Mutating a nanobody against an MpsC domain protein

The target is the Na+-translocating membrane potential-generating system MpsC domain-containing protein from Thermoactinomycetaceae, possibly just one domain of it.

Target sequence: MPAMSKGACEAKVCELFTKYHKDMVGRGTKHVRTMLSDELLLIEQDGVLTKEEQNILRFDENGRLIKDIRRRLFEAYRNRLEKEIEQVIGGTITFLAFDIQPVNEKIRVIYSVERLG

Starting nanobody, numbered sequentially along the chain: QVQLQESGGGLVQAGGSLRLSCAASGGTSGIKAMAWFRQAPGKAREFAAGIALSDGSTDYEDSVKGRFTISRDNAKNTMYLQMNSLKPEDTAVYYCAAFAIVYDEDGRYPRLTSYWGKGTQVTVSS

Predicted starting complex, target first:
Amino acid sequence: MPAMSKGACEAKVCELFTKYHKDMVGRGTKHVRTMLSDELLLIEQDGVLTKEEQNILRFDENGRLIKDIRRRLFEAYRNRLEKEIEQVIGGTITFLAFDIQPVNEKIRVIYSVERLG
Amino acid sequence: QVQLQESGGGLVQAGGSLRLSCAASGGTSGIKAMAWFRQAPGKAREFAAGIALSDGSTDYEDSVKGRFTISRDNAKNTMYLQMNSLKPEDTAVYYCAAFAIVYDEDGRYPRLTSYWGKGTQVTVSS
Repeated sequence: MPAMSKGACEAKVCELFTKYHKDMVGRGTKHVRTMLSDELLLIEQDGVLTKEEQNILRFDENGRLIKDIRRRLFEAYRNRLEKEIEQVIGGTITFLAFDIQPVNEKIRVIYSVERLG
Repeated sequence: QVQLQESGGGLVQAGGSLRLSCAASGGTSGIKAMAWFRQAPGKAREFAAGIALSDGSTDYEDSVKGRFTISRDNAKNTMYLQMNSLKPEDTAVYYCAAFAIVYDEDGRYPRLTSYWGKGTQVTVSS
């Protein structure tokens, strides 16, 4: 089957990340950006911290507790999310990175991409 | 569920001292940090002092540094705020807060959750 356009894939991936964040964290994000290239998929989420996480950041050294909680949370739903992403883009993804920047209230997720022809 | 009960508030003259206590009960094993917040009349609730349970590190709002000391008794599940050299601007309702990792019903998804006491009034007269 012909692949969806890059823009259509990007939009649907944004919808998936927004849905998962709301379901798992209990609130949406301010903004989700997705950039799909021939070999990479990058998702960037802004405004990701809860009020509780904002409150604890003052004395959570380098955001260590927040990073640990968010990495464990992501791992708990990652397999389901990745299957849905593969269905959207019509290809295989391989996890490369989960980067959380608590002070900037940002999460970045990076995959390599191999589209099925 | 974590339940928090504050005590030790009251009326004191400027320059005086008070010691607030916060007793934690219920499922306390997931608590990662505890803190005191305060809310003066007509103002937003603001951080005053906090303590991380992992290593005992503390942090203080600038206006209370050197005057307030937060501490914890692990055996009693109780947090304390020693407030010295009190000023009229310290007048507020003081709330105990606990921040805990809580999992969903199926035990799969961790979240940082906050629990709050009902507050204790501190009034510092001129």

All structures and effects on binding here are computed from a model's assessment of the interface, not measured.

Round 1 makes M34F, G50N, R111L and L112Y in the starting nanobody, and is predicted to be severely damaging. No reliable binding mode emerges. In CDR3, R111 had hydrogen bonded to the target's D23 and M24 backbone, which a leucine side chain cannot do. L112 lay against target I56 and I69, where tyrosine may be too bulky. The starting design remains the reference.

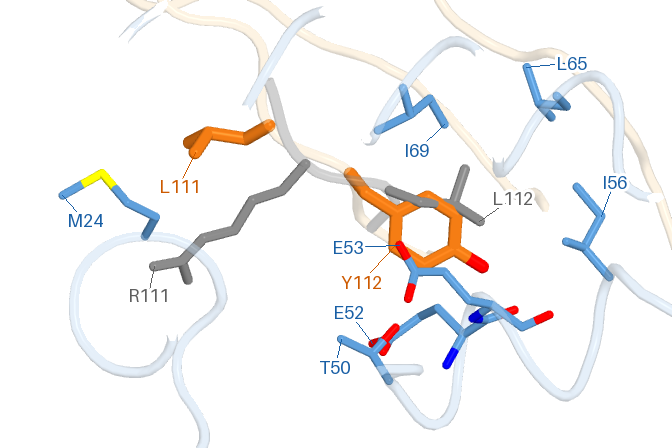
L112Y and R111L overlaid on the earlier pose near target M24, I56 and I69, with old side chains gray, new ones orange and target residues blue. Dashes in these pictures mark polar contacts in a single prediction; the text goes by what most predictions agree on, which may be fewer bonds.

Round 2, F99Y with Y109L in CDR3, is predicted to be advantageous. Y99 keeps phenylalanine's contacts with target E52, N55 and I56 and adds a hydrogen bond to N55. The smaller L109 holds on to target L73 and Y77 but gives up M24 and A76. The added hydroxyl may help, though neither change is tested alone. Both enter the reference.

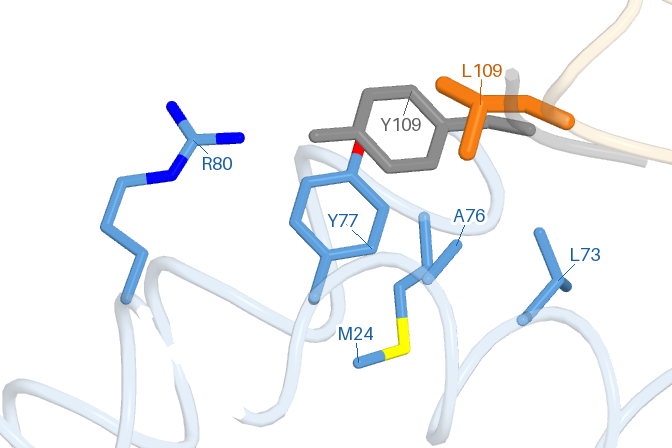
Y109L beside target M24, L73, A76, Y77 and R80.

In round 3, A52T and R108G come out as damaging in the prediction. T52 in CDR2 reaches target F59 and D60, while G108 loses a marginal contact with target A76. Elsewhere, the binder's Y99 and R111 lose their hydrogen bonds and L109 leaves target L73, which may outweigh the gain. The reference stands.

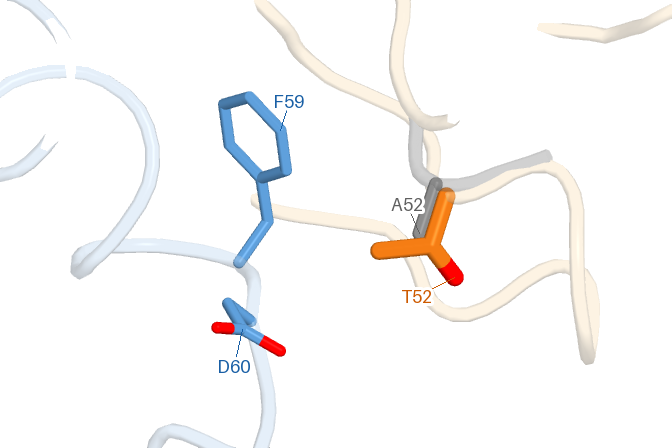
A52T beside target F59 and D60.

Round 4 pairs G50I with P110V, and the predicted damage is large, leaving no dependable pose. G50 only grazed target F59, while P110 rested on target L73. Valine lacks the ring that restrains the CDR3 backbone, and isoleucine needs far more room than glycine, so either could be responsible.

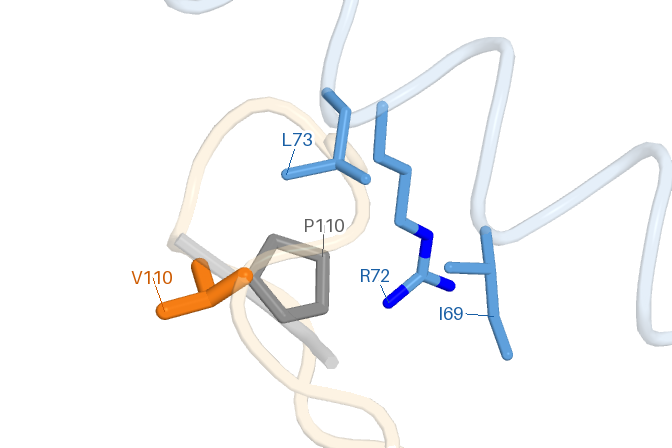
P110V overlaid on the earlier pose near target I69, R72 and L73.

G50I, D59Q, R111V and L112D make up round 5, which is predicted to be damaging. The nanobody docks differently, with I50 against target L40 and I110, Q59 bonding to the target's M35 and L36 backbone, and D112 pairing with target R71. V111 finds no lasting partner. Losing D59's salt bridge to target R58 and putting a charge at the hydrophobic 112 site plausibly disfavor the original pose.

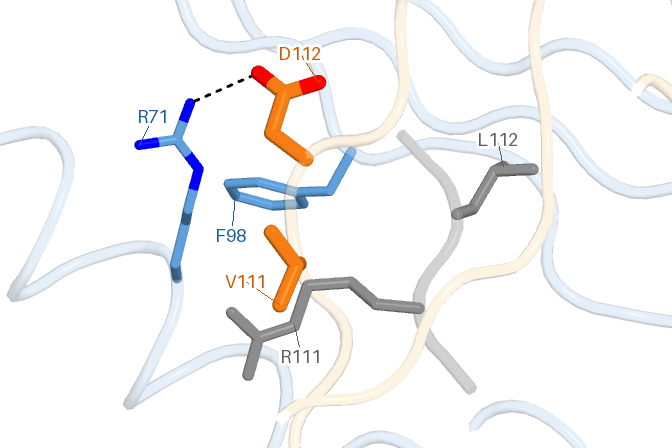
L112D and R111V near target R71 and F98, with the old binder overlaid on the new pose.

Round 6 brings G50A and Y103L, a strongly damaging pair by prediction. The model cannot place the binder with confidence. Leucine cannot reproduce Y103's hydrogen bond to target R72, and even a methyl group may be unwelcome at binder position 50.

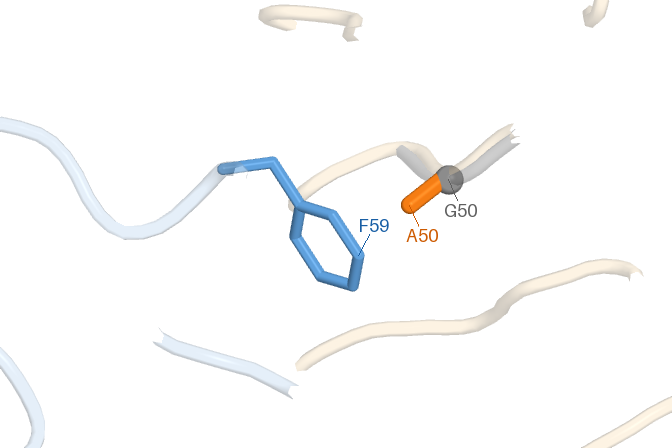
G50A overlaid on the earlier pose beside target F59.

Round 7 combines K32Q, A52T, D55S and Y103P, and is predicted to be highly advantageous. Q32 in CDR1 keeps target L65, adds I69 and hydrogen bonds to R72, a partner better suited to a neutral amide than to lysine. T52 now sits against target F59 and L65. Neither S55 nor P103 makes a steady contact, so Y103's bond to R72 is evidently dispensable here.

Other binder residues adjust too. S57 bonds to the target's F59 backbone, and P110 gains target A76 and a backbone hydrogen bond to Y77. Meanwhile L109 leaves target L73, and R111 loses its bond to M24 and its contact with V25. No single mutation can claim the gain, and A52T also appeared in the damaging round 3. All four join the reference.

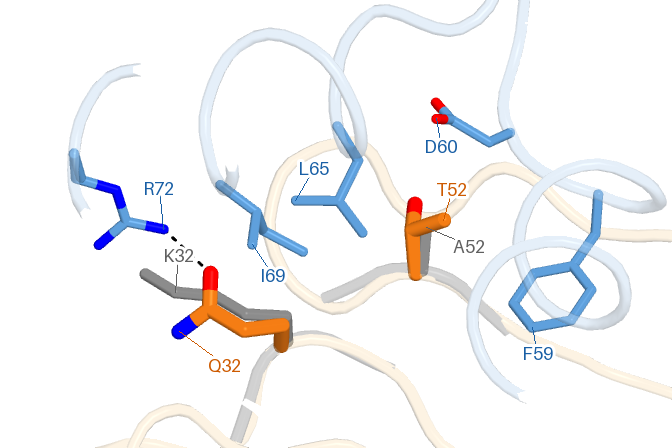
K32Q and A52T near target F59, L65, I69 and R72, with the old binder overlaid on the new pose.

For round 8, D59N and Y99K, the prediction is heavy damage. K99 gains a salt bridge to target E52 and a hydrogen bond to target T50, but N59 trades its salt bridge with target R58 for a bond to that residue's backbone. Binder S57 and S114 also lose their hydrogen bonds, and R111 leaves target M24. The new charge pair apparently cannot make up for these losses.

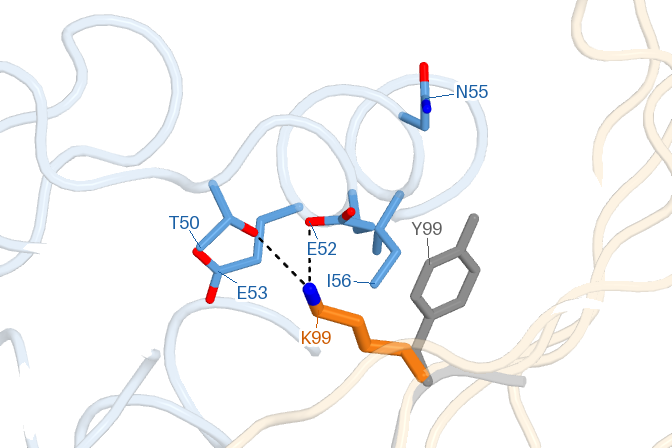
Y99K among target T50, E52, E53, N55 and I56.

Round 9 introduces A33I and T52W, predicted to be very damaging. No credible complex forms. Both original side chains touch target F59, and T52 also meets L65, so enlarging them probably crowds a surface that small residues already fit.

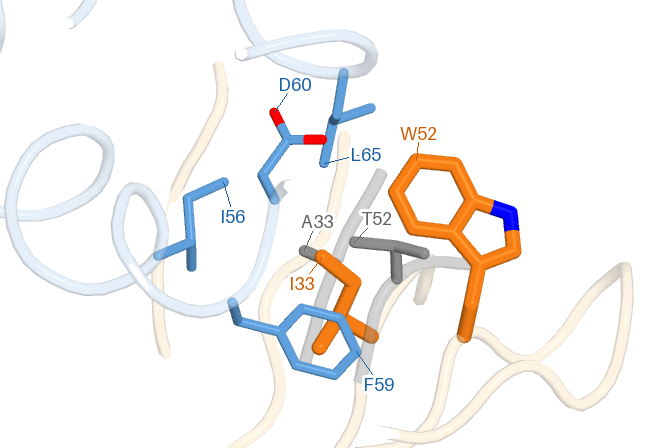
T52W and A33I near target I56, F59, D60 and L65.

A33G, S54L, Y99K and R111Q follow in round 10 and are expected to be severely damaging, again without a trustworthy pose. The mutations remove A33's methyl from target F59, Y99's ring from E52 and I56, and arginine from M24, while enlarging a residue at the edge of L65. Their effects cannot be separated.

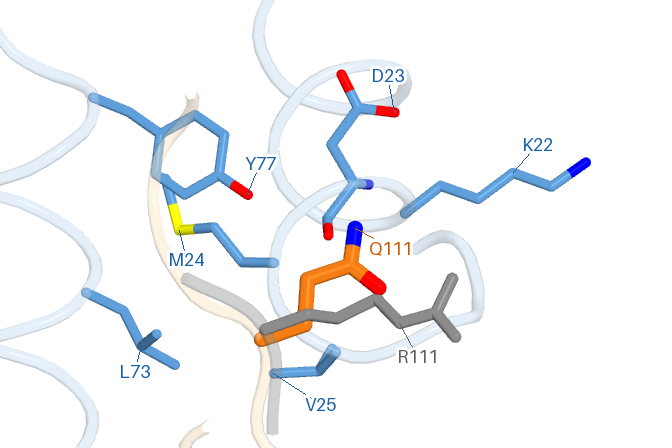
R111Q overlaid on the earlier pose near target D23, M24, V25 and Y77.

Round 11 tries Q32M with L109E, and the model predicts major damage. M32 still touches target L65 and I69 but loses the hydrogen bond to R72. E109 stays by target Y77 and forms a salt bridge with R80. That exposed ion pair may be a poor exchange for Q32's bond and leucine's nonpolar surface.

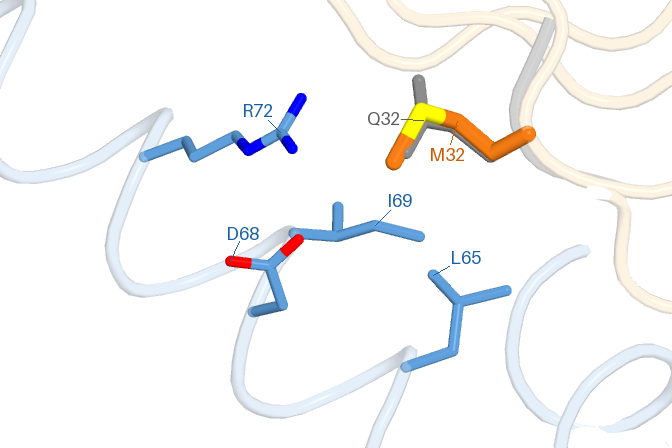
Q32M beside target L65, D68, I69 and R72.

In round 12, G50S and I51V in CDR2 are predicted to be badly damaging, and the pose becomes uncertain. Both positions only brush target F59, so contacts explain little. Together with the earlier G50 variants, this suggests that glycine matters for local space or backbone shape.

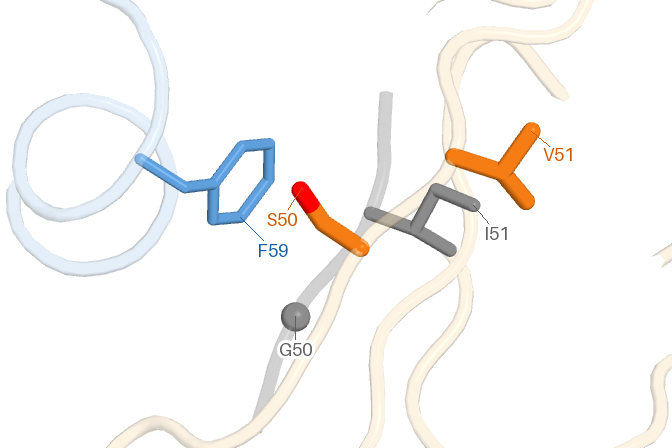
G50S and I51V beside target F59.

Round 13 changes CDR3 with I101L, V102E, R108G and T113V, computed to be strongly damaging. L101 keeps target I69 and adds L73, while E102, G108 and V113 make no steady contacts. Removing R108 even relieves a like-charge approach to target R80. Binder L109 gains target A76 and P110 loses its packing against Y77, but these shifts hardly explain so large a drop.

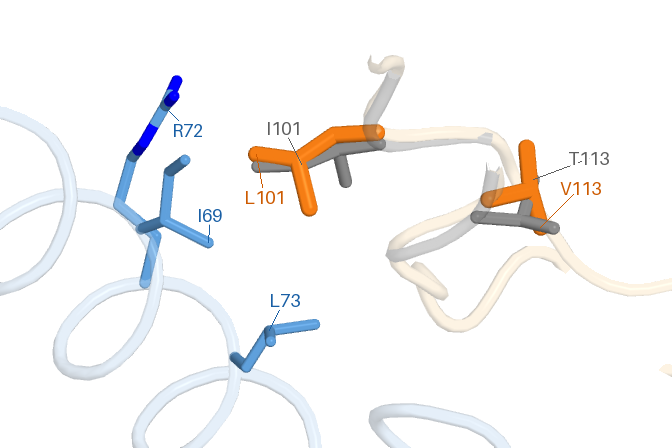
I101L and T113V near target I69, R72 and L73.

Y99F and L109F, in round 14, are predicted to be damaging. F99 retains target E52 and I56, and F109 retains Y77 and R80. The unchanged partners offer no explanation, and Y99's bond to target N55 is already absent from the reference. Still, the result agrees with round 2 in favoring the tyrosine and leucine combination.

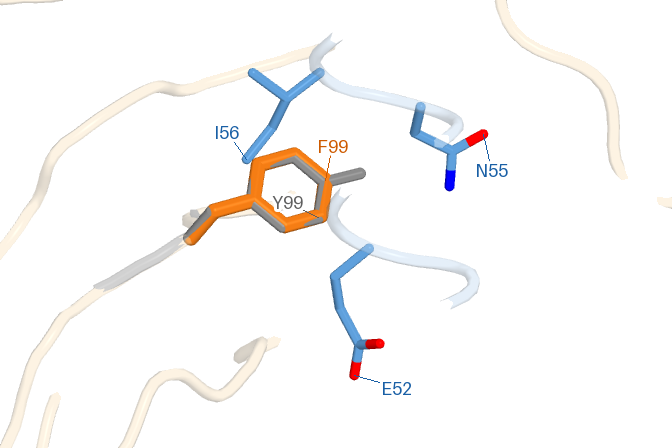
Y99F beside target E52, N55 and I56.

Round 15 applies G50F, T52H, S55R and P110A, with severe predicted damage and no convincing placement. Two rings arrive in CDR2 near target F59, where they may not fit. Alanine also removes the proline that lay against target L73, A76 and Y77, possibly loosening CDR3.

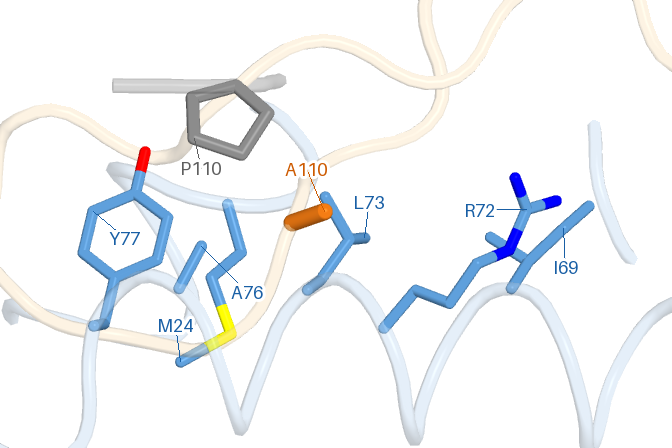
P110A overlaid on the earlier pose near target L73, A76 and Y77.

With I51R, S54Y, D59A and L112I, round 16 is predicted to be highly damaging. A59 loses the salt bridge to target R58. I112 keeps target V25, E53 and I69 but loses the backbone-to-backbone bond with M24, perhaps because its branching shifts the loop. R51 remains peripheral and Y54 has no steady partner, so the two lost polar links are the visible suspects.

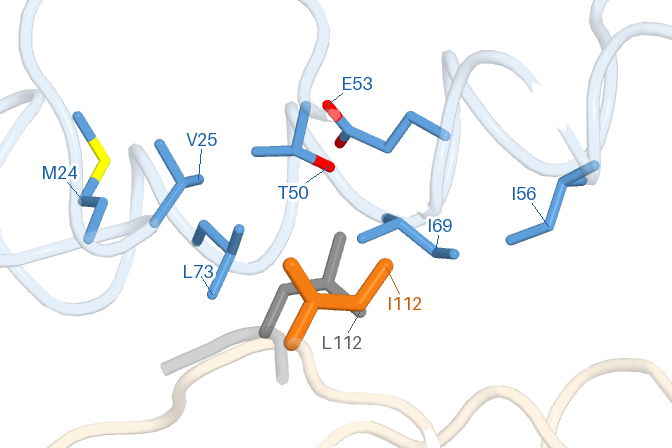
L112I among target M24, V25, E53, I56 and I69.

Round 17 makes D59S and I101V, which the prediction finds damaging. S59 keeps target F59 but replaces the R58 salt bridge with a bond to its backbone. V101 still meets target I69, with less nonpolar surface to offer. Every variant replacing D59 fares worse, which suggests that its charge matters.

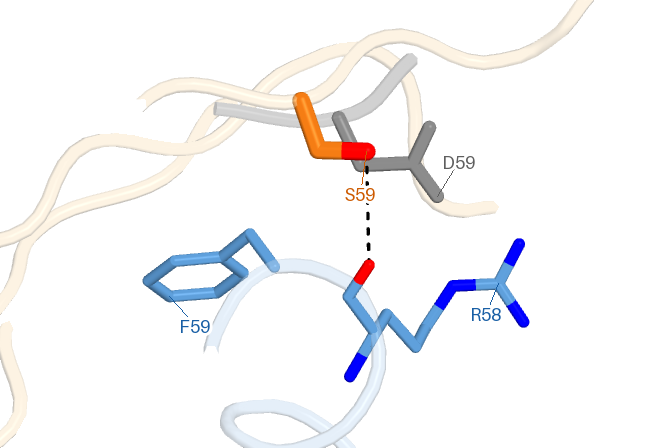
D59S beside target R58 and F59.

The best design is the round 7 reference, carrying K32Q, A52T, D55S, F99Y, Y103P and Y109L, with a confidently modelled interface predicted to be far better than the starting one.

Final sequence: QVQLQESGGGLVQAGGSLRLSCAASGGTSGIQAMAWFRQAPGKAREFAAGITLSSGSTDYEDSVKGRFTISRDNAKNTMYLQMNSLKPEDTAVYYCAAYAIVPDEDGRLPRLTSYWGKGTQVTVSS

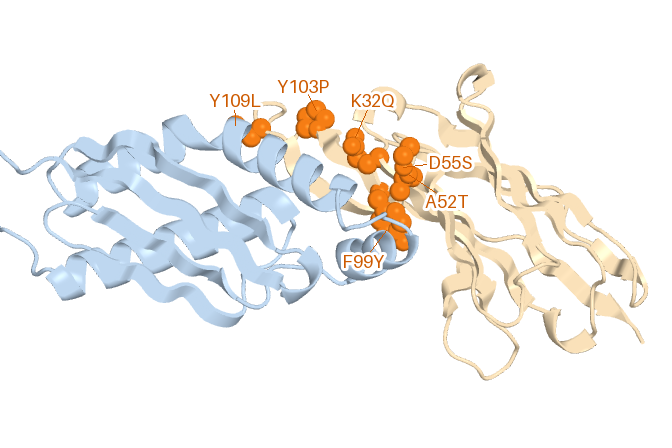
The whole final complex, with the target pale blue, the binder pale orange and side chains that differ from the start as orange spheres.

For this target, the predictions favor a close fit around its F59, using small binder residues at A33 and T52, framework F47, and a hydrogen bond from S57. Framework F37 covers target N55. The favored polar partners are an acid at binder 59 for target R58, a neutral amide at 32 for R72, and the S114 hydroxyl for E52.

In CDR3 they favor mostly nonpolar coverage of the target's helices: Y99 against E52 and I56, I101 against I69, L109 against Y77 and R80, and P110 across L73, A76 and Y77. Binder R111 touches target M24, while L112 bonds to that residue's backbone and fills the space by V25, E53 and I69.

The predictions argue against replacing G50, D59 or P110, adding bulk at 33 or 52, and putting charges at 99, 109 or 112 just to gain a salt bridge. Since every round changes several residues, each of these preferences is an inference from combinations.